# Side-chain replacements in a minibinder against a Bacteroidia ATPase

Target, a histidine kinase-, DNA gyrase B-, and HSP90-like ATPase from Bacteroidia: MVDIRMGFNLEEWYAHKLQGDVILKHVGSISPEMITHALDAVETHSQFKHQRLQTRKKLYNVFVECMQNLYHHVDPPPADLSVEGTSNFGIVIVVQDGSFFRITTGNFINRSKVSFIKDRIEQLNSLSDEEVRLLYRDILGNESISEKGGGGLGMLDIVRKTGNKLEYFLYPYDEEHVFFSLDVYIS

Starting minibinder, 66 residues: MDREEVRRRLADAKRVLGPAGADLTEQEVVDFLRYLEARDIEADDQLSSATAFAWRFLLFVMKRRQ

Folding the sequences together gives this model.
Amino acid sequence: MVDIRMGFNLEEWYAHKLQGDVILKHVGSISPEMITHALDAVETHSQFKHQRLQTRKKLYNVFVECMQNLYHHVDPPPADLSVEGTSNFGIVIVVQDGSFFRITTGNFINRSKVSFIKDRIEQLNSLSDEEVRLLYRDILGNESISEKGGGGLGMLDIVRKTGNKLEYFLYPYDEEHVFFSLDVYIS
Amino acid sequence: MDREEVRRRLADAKRVLGPAGADLTEQEVVDFLRYLEARDIEADDQLSSATAFAWRFLLFVMKRRQ
């Protein structure tokens, strides 16, 4: 069989993303039990508890939006990463790296979705802080737009709360799958 | 405690959580709101969004049922 991953190594990517003081790491099923356990683990971690209230609020709310996106929007993983009953595979890492927290998520998407996801993130990243605030307000006032799916409000809220652009990567994995990596920084 | 707000929060939580929230009840929302009040909600100011409320609420319920 020809290896079509084109140089991407998931294990090397994972090891690289674990650099820093690890608060949370998860590889596998994204389930309600996993999410609630992860929220509890982050809340009780000493590096989180020692932060100022505003930073804790920002980190927690951004983390929750990341978990919501994974829970509702991940595609099934490639067959070589399928474990019994796992149709909802994702990777979650929270680290403290000096004065910043980084939330990293990873999940597989079907190649047919790549243009849509790239276009949406680039649209969000093109907005000024004022445009983000106005767009967020407009979407809250029109629930039908926010319900169209594809994670628009969640990623928009992440940008709004952090003031940072979304740092994302799309790694071809095989003929049908791309590994989508998202890094979110909170300070 | 405003019963209409309790119903709204339950509905929002079920929407966010999908099947995971199917068996959540109005009484459990009331219990959670009382828990937050007793702990000074500003100290747990992580619950500013419906998404954050829903997942933290589910965590609360899961701990209580055990």

The site is mostly helical. Target Pro32, Ile35, Thr36, Leu39, Val64 and Tyr71 form a largely nonpolar surface. Around it lie the target's acidic Asp40, Glu43 and Glu65, along with its Lys57, Tyr60, Asn61, Gln68 and His72. The binder meets this site with helix 3, part of helix 1 and loop residues.

All structures and binding outcomes here are computed predictions, and none is measured. Each mutant carries one replacement and is compared with the parent, the best design up to that point.

## Helix 3 along the target's Pro32 to Asp40 stretch

Mutant Trp55Ser against the starting parent: predicted to be far worse. Binder Trp55 lies against target Pro32, Ile35, Thr36, Leu39 and Tyr71 and hydrogen-bonds to target Gln68. With serine, the model finds no reliable placement for the binder. So small a side chain presumably cannot cover the surface that the indole ring spans. Trp55 stays.

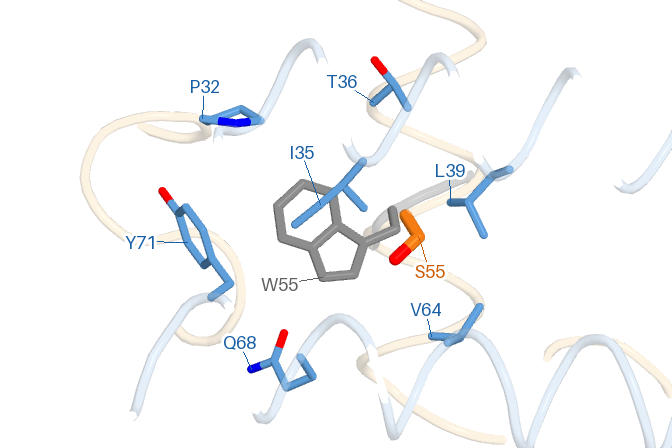
Trp55Ser laid onto the parent's pose, with the old side chain gray, the new one orange and target residues, including Pro32, Ile35, Gln68 and Tyr71, blue. The close-ups each come from a single predicted structure, whose polar contacts are dashed; the text counts only contacts that most of the models share.

Leu59Lys renders the binder far stickier toward the target in the model. Both side chains touch target Thr36 and Asp40, but lysine adds a salt bridge to Asp40, and giving that carboxylate a positive partner probably explains the gain. Elsewhere, binder Thr51 gains a hydrogen bond to target Glu65, while binder Met62 leaves target Thr36 and binder Lys63 loses its own bridge to Asp40. This mutant becomes the parent.

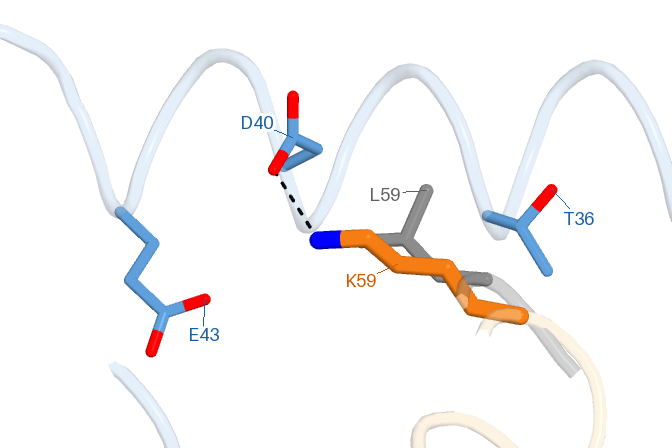
Leu59Lys with target Thr36, Asp40 and Glu43.

The model says Leu58Tyr strengthens the interface. Leucine reaches only target Thr36, whereas tyrosine also rests against target Pro32. Aromatic rings often pack well on proline, so the wider coverage is a plausible cause. Tyr58 is carried forward.

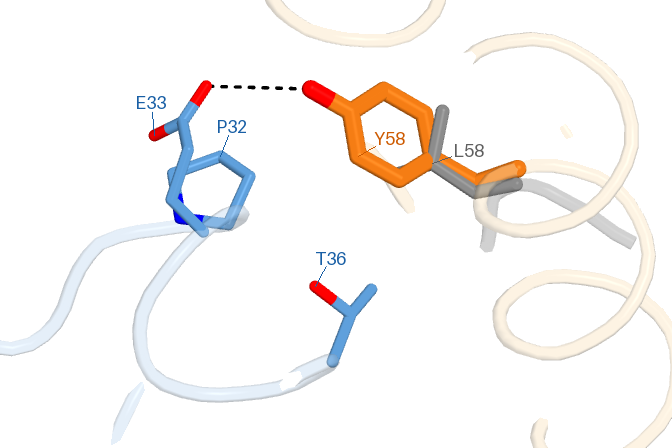
Leu58Tyr with target Pro32, Glu33 and Thr36.

## Helices 1 and 3 along the target's Tyr60 to His72 stretch

Grafting Leu17Ile onto the parent leaves its predicted grip about the same. This helix 1 residue makes a backbone hydrogen bond to target Tyr71 before and after, a contact that need not depend on how the side chain branches. The parent keeps Leu17.

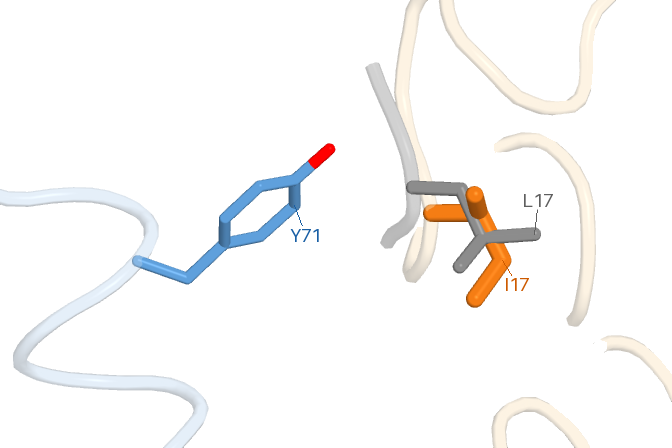
Leu17Ile with target Tyr71.

Note on Arg56Val: predicted binding stays put. On helix 3, arginine forms a salt bridge with target Glu43 and leans on target Tyr60. Valine keeps only the Tyr60 contact, and binder Trp55 loses touch with target Thr36 and Leu39. The bridge appears to bring little net benefit, but with no gain from valine, Arg56 remains.

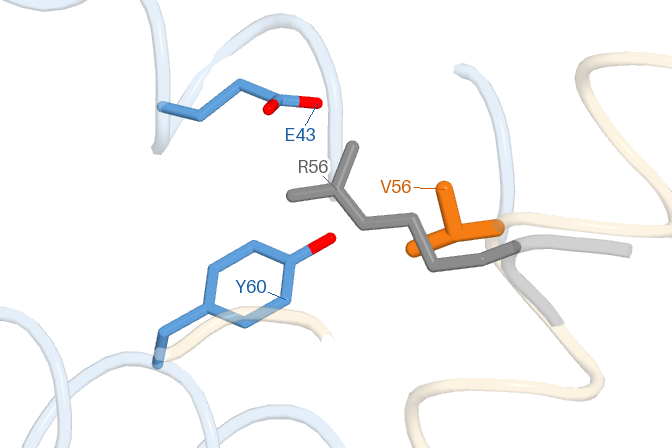
Arg56Val with target Glu43 and Tyr60.

Mutant Thr51Ile against the parent: computed to be far worse. Binder Thr51, on helix 3, nestles among target Val64, Glu65 and Gln68 and hydrogen-bonds to Glu65. The mutant yields no trustworthy complex, so its contacts are unknown. A larger, wholly nonpolar side chain may fit this partly polar spot badly. Thr51 is retained.

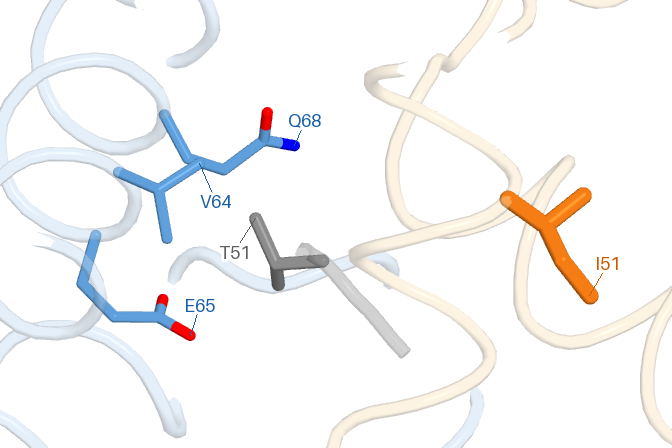
Thr51Ile laid onto the parent's pose, with target Val64, Glu65 and Gln68.

Val16Ile makes the modelled binder no more or less sticky. In the parent, this helix 1 position has a backbone hydrogen bond to target Gln68, and isoleucine shows one to target His72 as well. Neither that bond nor the extra carbon brings a clear advantage, and Val16 stays.

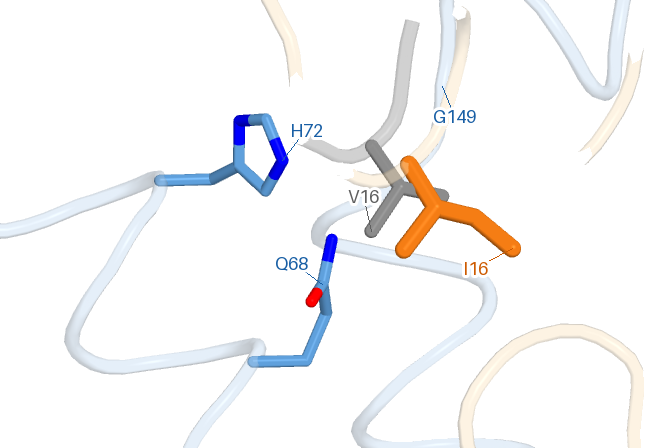
Val16Ile with target Gln68, His72 and Gly149.

## The binder's loops

According to the model, Gln46His leaves the interface about as strong as before. The loop glutamine touches target Tyr60, while histidine finds no lasting partner. Binder Arg15 also loses contact with target Glu147. Both contacts seem dispensable in this parent, which is kept.

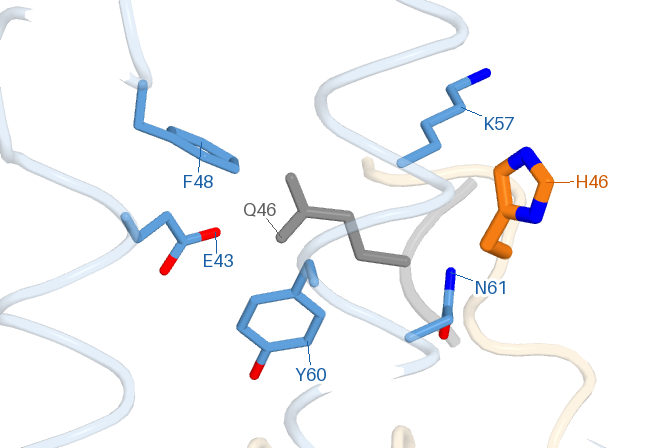
Gln46His with target residues including Lys57, Tyr60 and Asn61.

Putting Ser49Gly into the parent leaves its computed grip essentially unchanged. Glycine gives up the loop serine's hydrogen bond to target Glu65, and binder Arg15, Asp45 and Trp55 lose packing against target Glu147, Lys57 and Val64, respectively. The contacts do not explain why these losses cost so little. Ser49 stays.

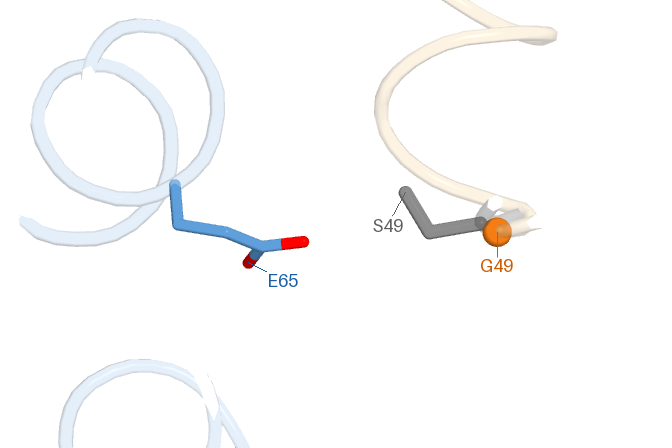
Ser49Gly with target Glu65.

Note on Ala20Ser: predicted binding goes down. The loop alanine sits against target Pro32, whereas serine hydrogen-bonds to target Tyr71 instead. Binder Arg15 and Trp55 again lose target Glu147 and Val64, but Ser49Gly tolerates those same losses. The likelier cause is local: a hydroxyl must shed water to enter a nonpolar contact, and the new bond may not repay that cost. Ala20 is kept.

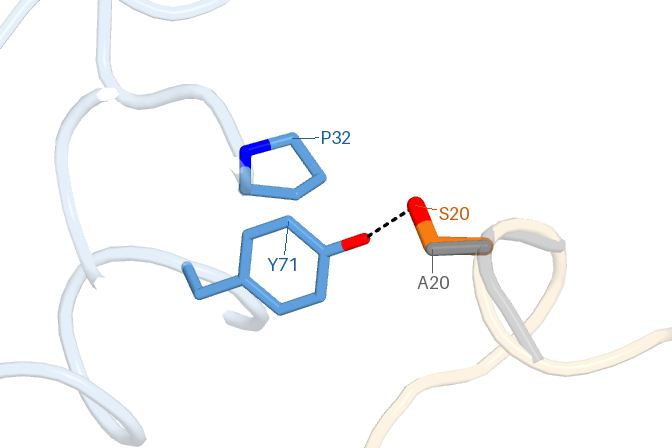
Ala20Ser with target Pro32 and Tyr71.

## Around target Glu65 and Lys57, and the binder's periphery

Mutant Thr51Tyr against the parent: worse in the prediction. Tyrosine still contacts target Val64, Glu65 and Gln68 but lacks threonine's hydrogen bond to Glu65. Binder Asp45 and Trp55 also stop packing against target Lys57 and Val64, respectively. As with isoleucine, a bigger residue seems unable to reproduce threonine's compact polar fit. The parent stands.

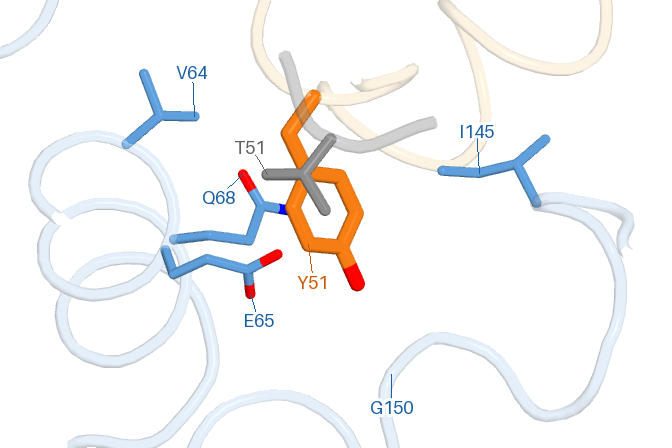
Thr51Tyr with target residues including Val64, Glu65 and Gln68.

Arg8Gln leaves the binder about as sticky as its parent, by prediction. Neither side chain at this helix 1 position holds a steady contact with the target, so removing the charge has little to disturb. The replacement is not taken up.

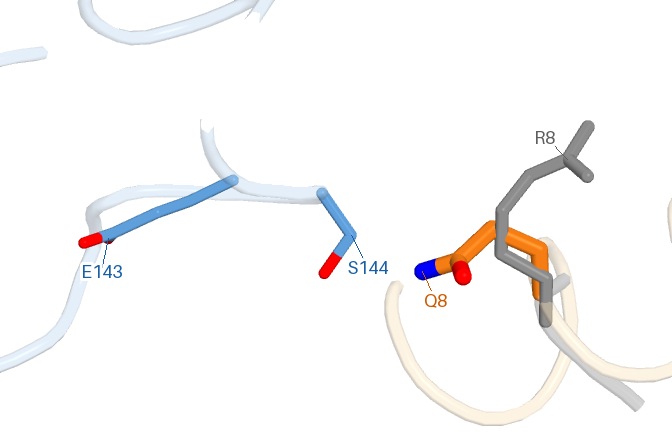
Arg8Gln with target Glu143 and Ser144.

The model finds that Asp45Asn leaves the strength of the interface intact. Asparagine still rests against target Lys57 but cannot form the loop aspartate's salt bridge, and binder Trp55 loses contact with target Thr36. The charge appears optional, perhaps because water competes for the ion pair. Asp45 remains.

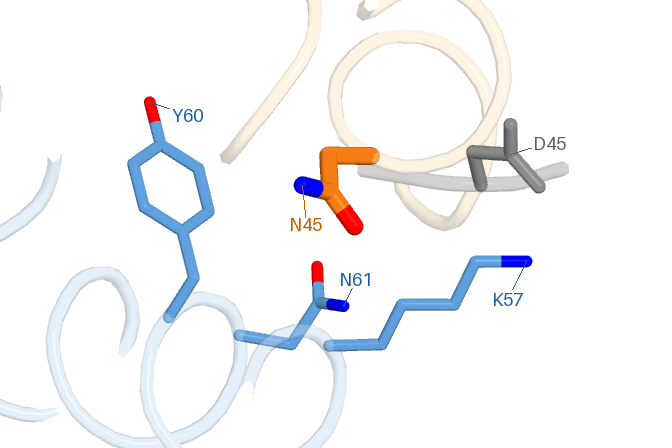
Asp45Asn with target Lys57, Tyr60 and Asn61.

Grafting Asp45Glu onto the parent makes no clear difference to its expected grip. Glutamate keeps the negative charge, yet the packing and salt bridge with target Lys57 give way to a backbone hydrogen bond to that residue. Both replacements at binder position 45 thus lose the bridge without penalty. The parent is unchanged.

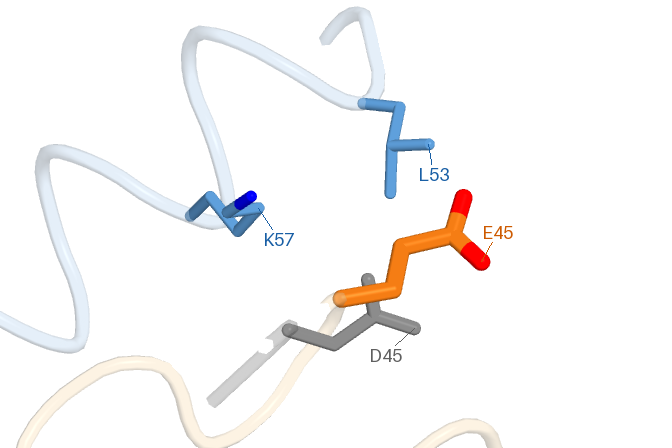
Asp45Glu with target Leu53 and Lys57.

Note on Thr51Lys: computed binding drops. Lysine trades the hydrogen bond to target Glu65 for a salt bridge and still touches target Gln68. However, both it and binder Trp55 lose target Val64, while binder Ala52 picks up target Tyr60. A complementary charge apparently cannot replace threonine's fit. Size alone is not the explanation either, since isoleucine fares worse than the longer lysine or tyrosine. Thr51 stays.

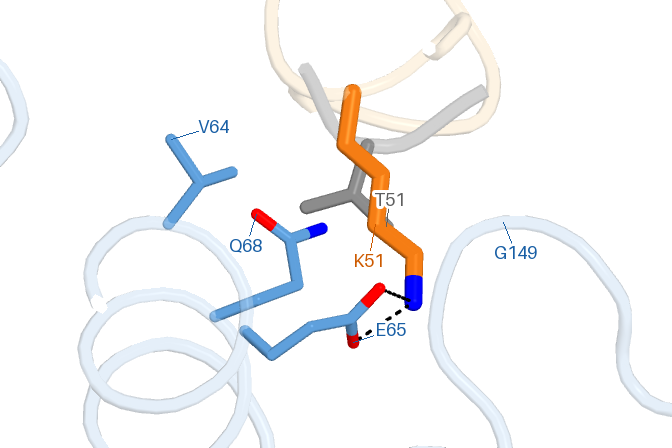
Thr51Lys with target Val64, Glu65, Gln68 and Gly149.

## Around target Tyr60, and the flank of helix 1

Mutant Arg56Thr against the parent: predicted to be better. Threonine gives up the salt bridge to target Glu43 and hydrogen-bonds to target Tyr60, where arginine only packed. The nearby binder loop gains contacts too: Gln46 and Ser48 make backbone hydrogen bonds to target Asn61, and binder Leu47 meets target Tyr60.

Valine, similar in shape, is neutral here, which points to the hydroxyl rather than mere shortening. The gain comes although binder Asp45 and Trp55 lose packing on target Lys57 and Thr36. Binder Thr51 also loses its hydrogen bond to target Glu65, suggesting that this bond is only part of that residue's value. Thr56 joins the parent.

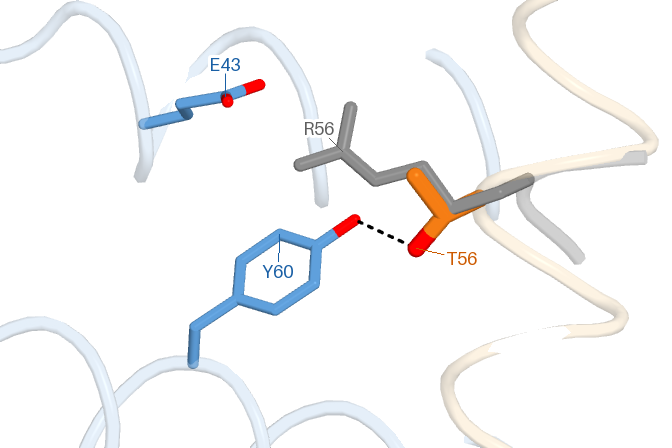
Arg56Thr with target Glu43 and Tyr60.

Arg15Lys renders the binder neither more nor less sticky in the model. The helix 1 arginine only grazes target Glu143, and lysine has no persistent contact. The hydrogen bond from binder Thr51 to target Glu65 returns without evident benefit. Arg15 is retained.

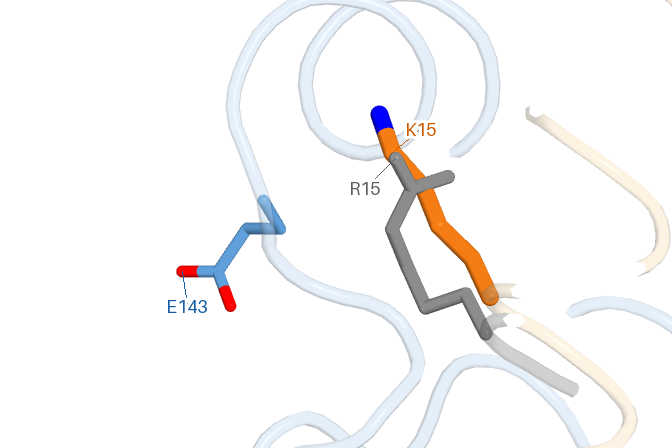
Arg15Lys with target Glu143.

The model says Leu47Tyr strengthens the interface. Both loop residues lie against target Tyr60, and in the mutant binder Ala52 also reaches target Val64. A second aromatic ring may give Tyr60 a broader partner and help seat helix 3, though the contacts do not separate these effects. Tyr47 is carried forward.

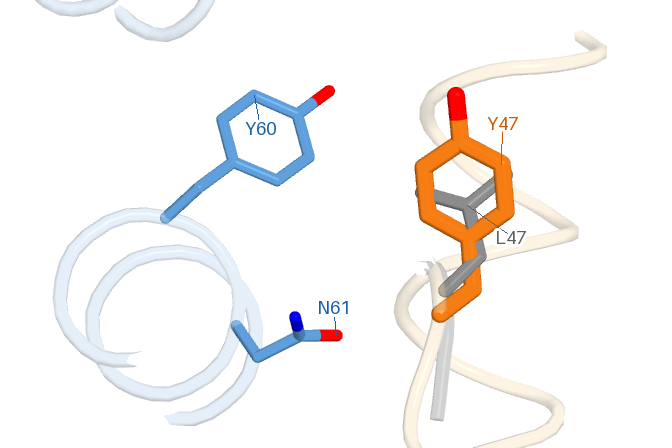
Leu47Tyr with target Tyr60 and Asn61.

## The whole interface

The best design combines Leu47Tyr, Arg56Thr, Leu58Tyr and Leu59Lys. Its predicted binding is far better than that of the starting design, and its interface is modelled with confidence.

Final sequence: MDREEVRRRLADAKRVLGPAGADLTEQEVVDFLRYLEARDIEADDQYSSATAFAWTFYKFVMKRRQ

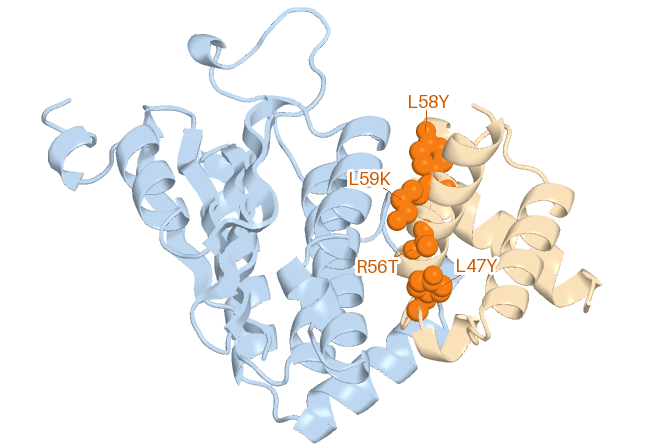
The final complex, with the target pale blue, the binder pale orange and the side chains that differ from the start shown as orange spheres.

The predictions favor a binder anchored by helix 3. Its Trp55 covers target Pro32, Ile35, Val64 and Tyr71 and hydrogen-bonds to target Gln68, while its compact Thr51 fits against target Glu65 and Gln68. Binder position 59 does better with a positive side chain, and lysine there bridges to both target Asp40 and Glu43 in the final complex.

Around this core, target Pro32 is suited by an aromatic ring at binder position 58 and a small nonpolar residue at position 20. Target Tyr60 is suited by an aromatic ring at binder position 47 and a short hydroxyl-bearing side chain at position 56. Binder positions 16 and 17 make backbone hydrogen bonds and accept isoleucine, and the replacements tried at 8, 15, 45, 46 and 49 matter little.

The predictions disfavor shrinking binder Trp55 to serine, adding a hydroxyl at Ala20, and putting larger side chains at Thr51, whether aliphatic, aromatic or positive. They favor a new salt bridge or hydrogen bond where the side chain also fits its surroundings, as binder Lys59 appears to, over one that comes at the expense of packing on target Pro32 or Val64.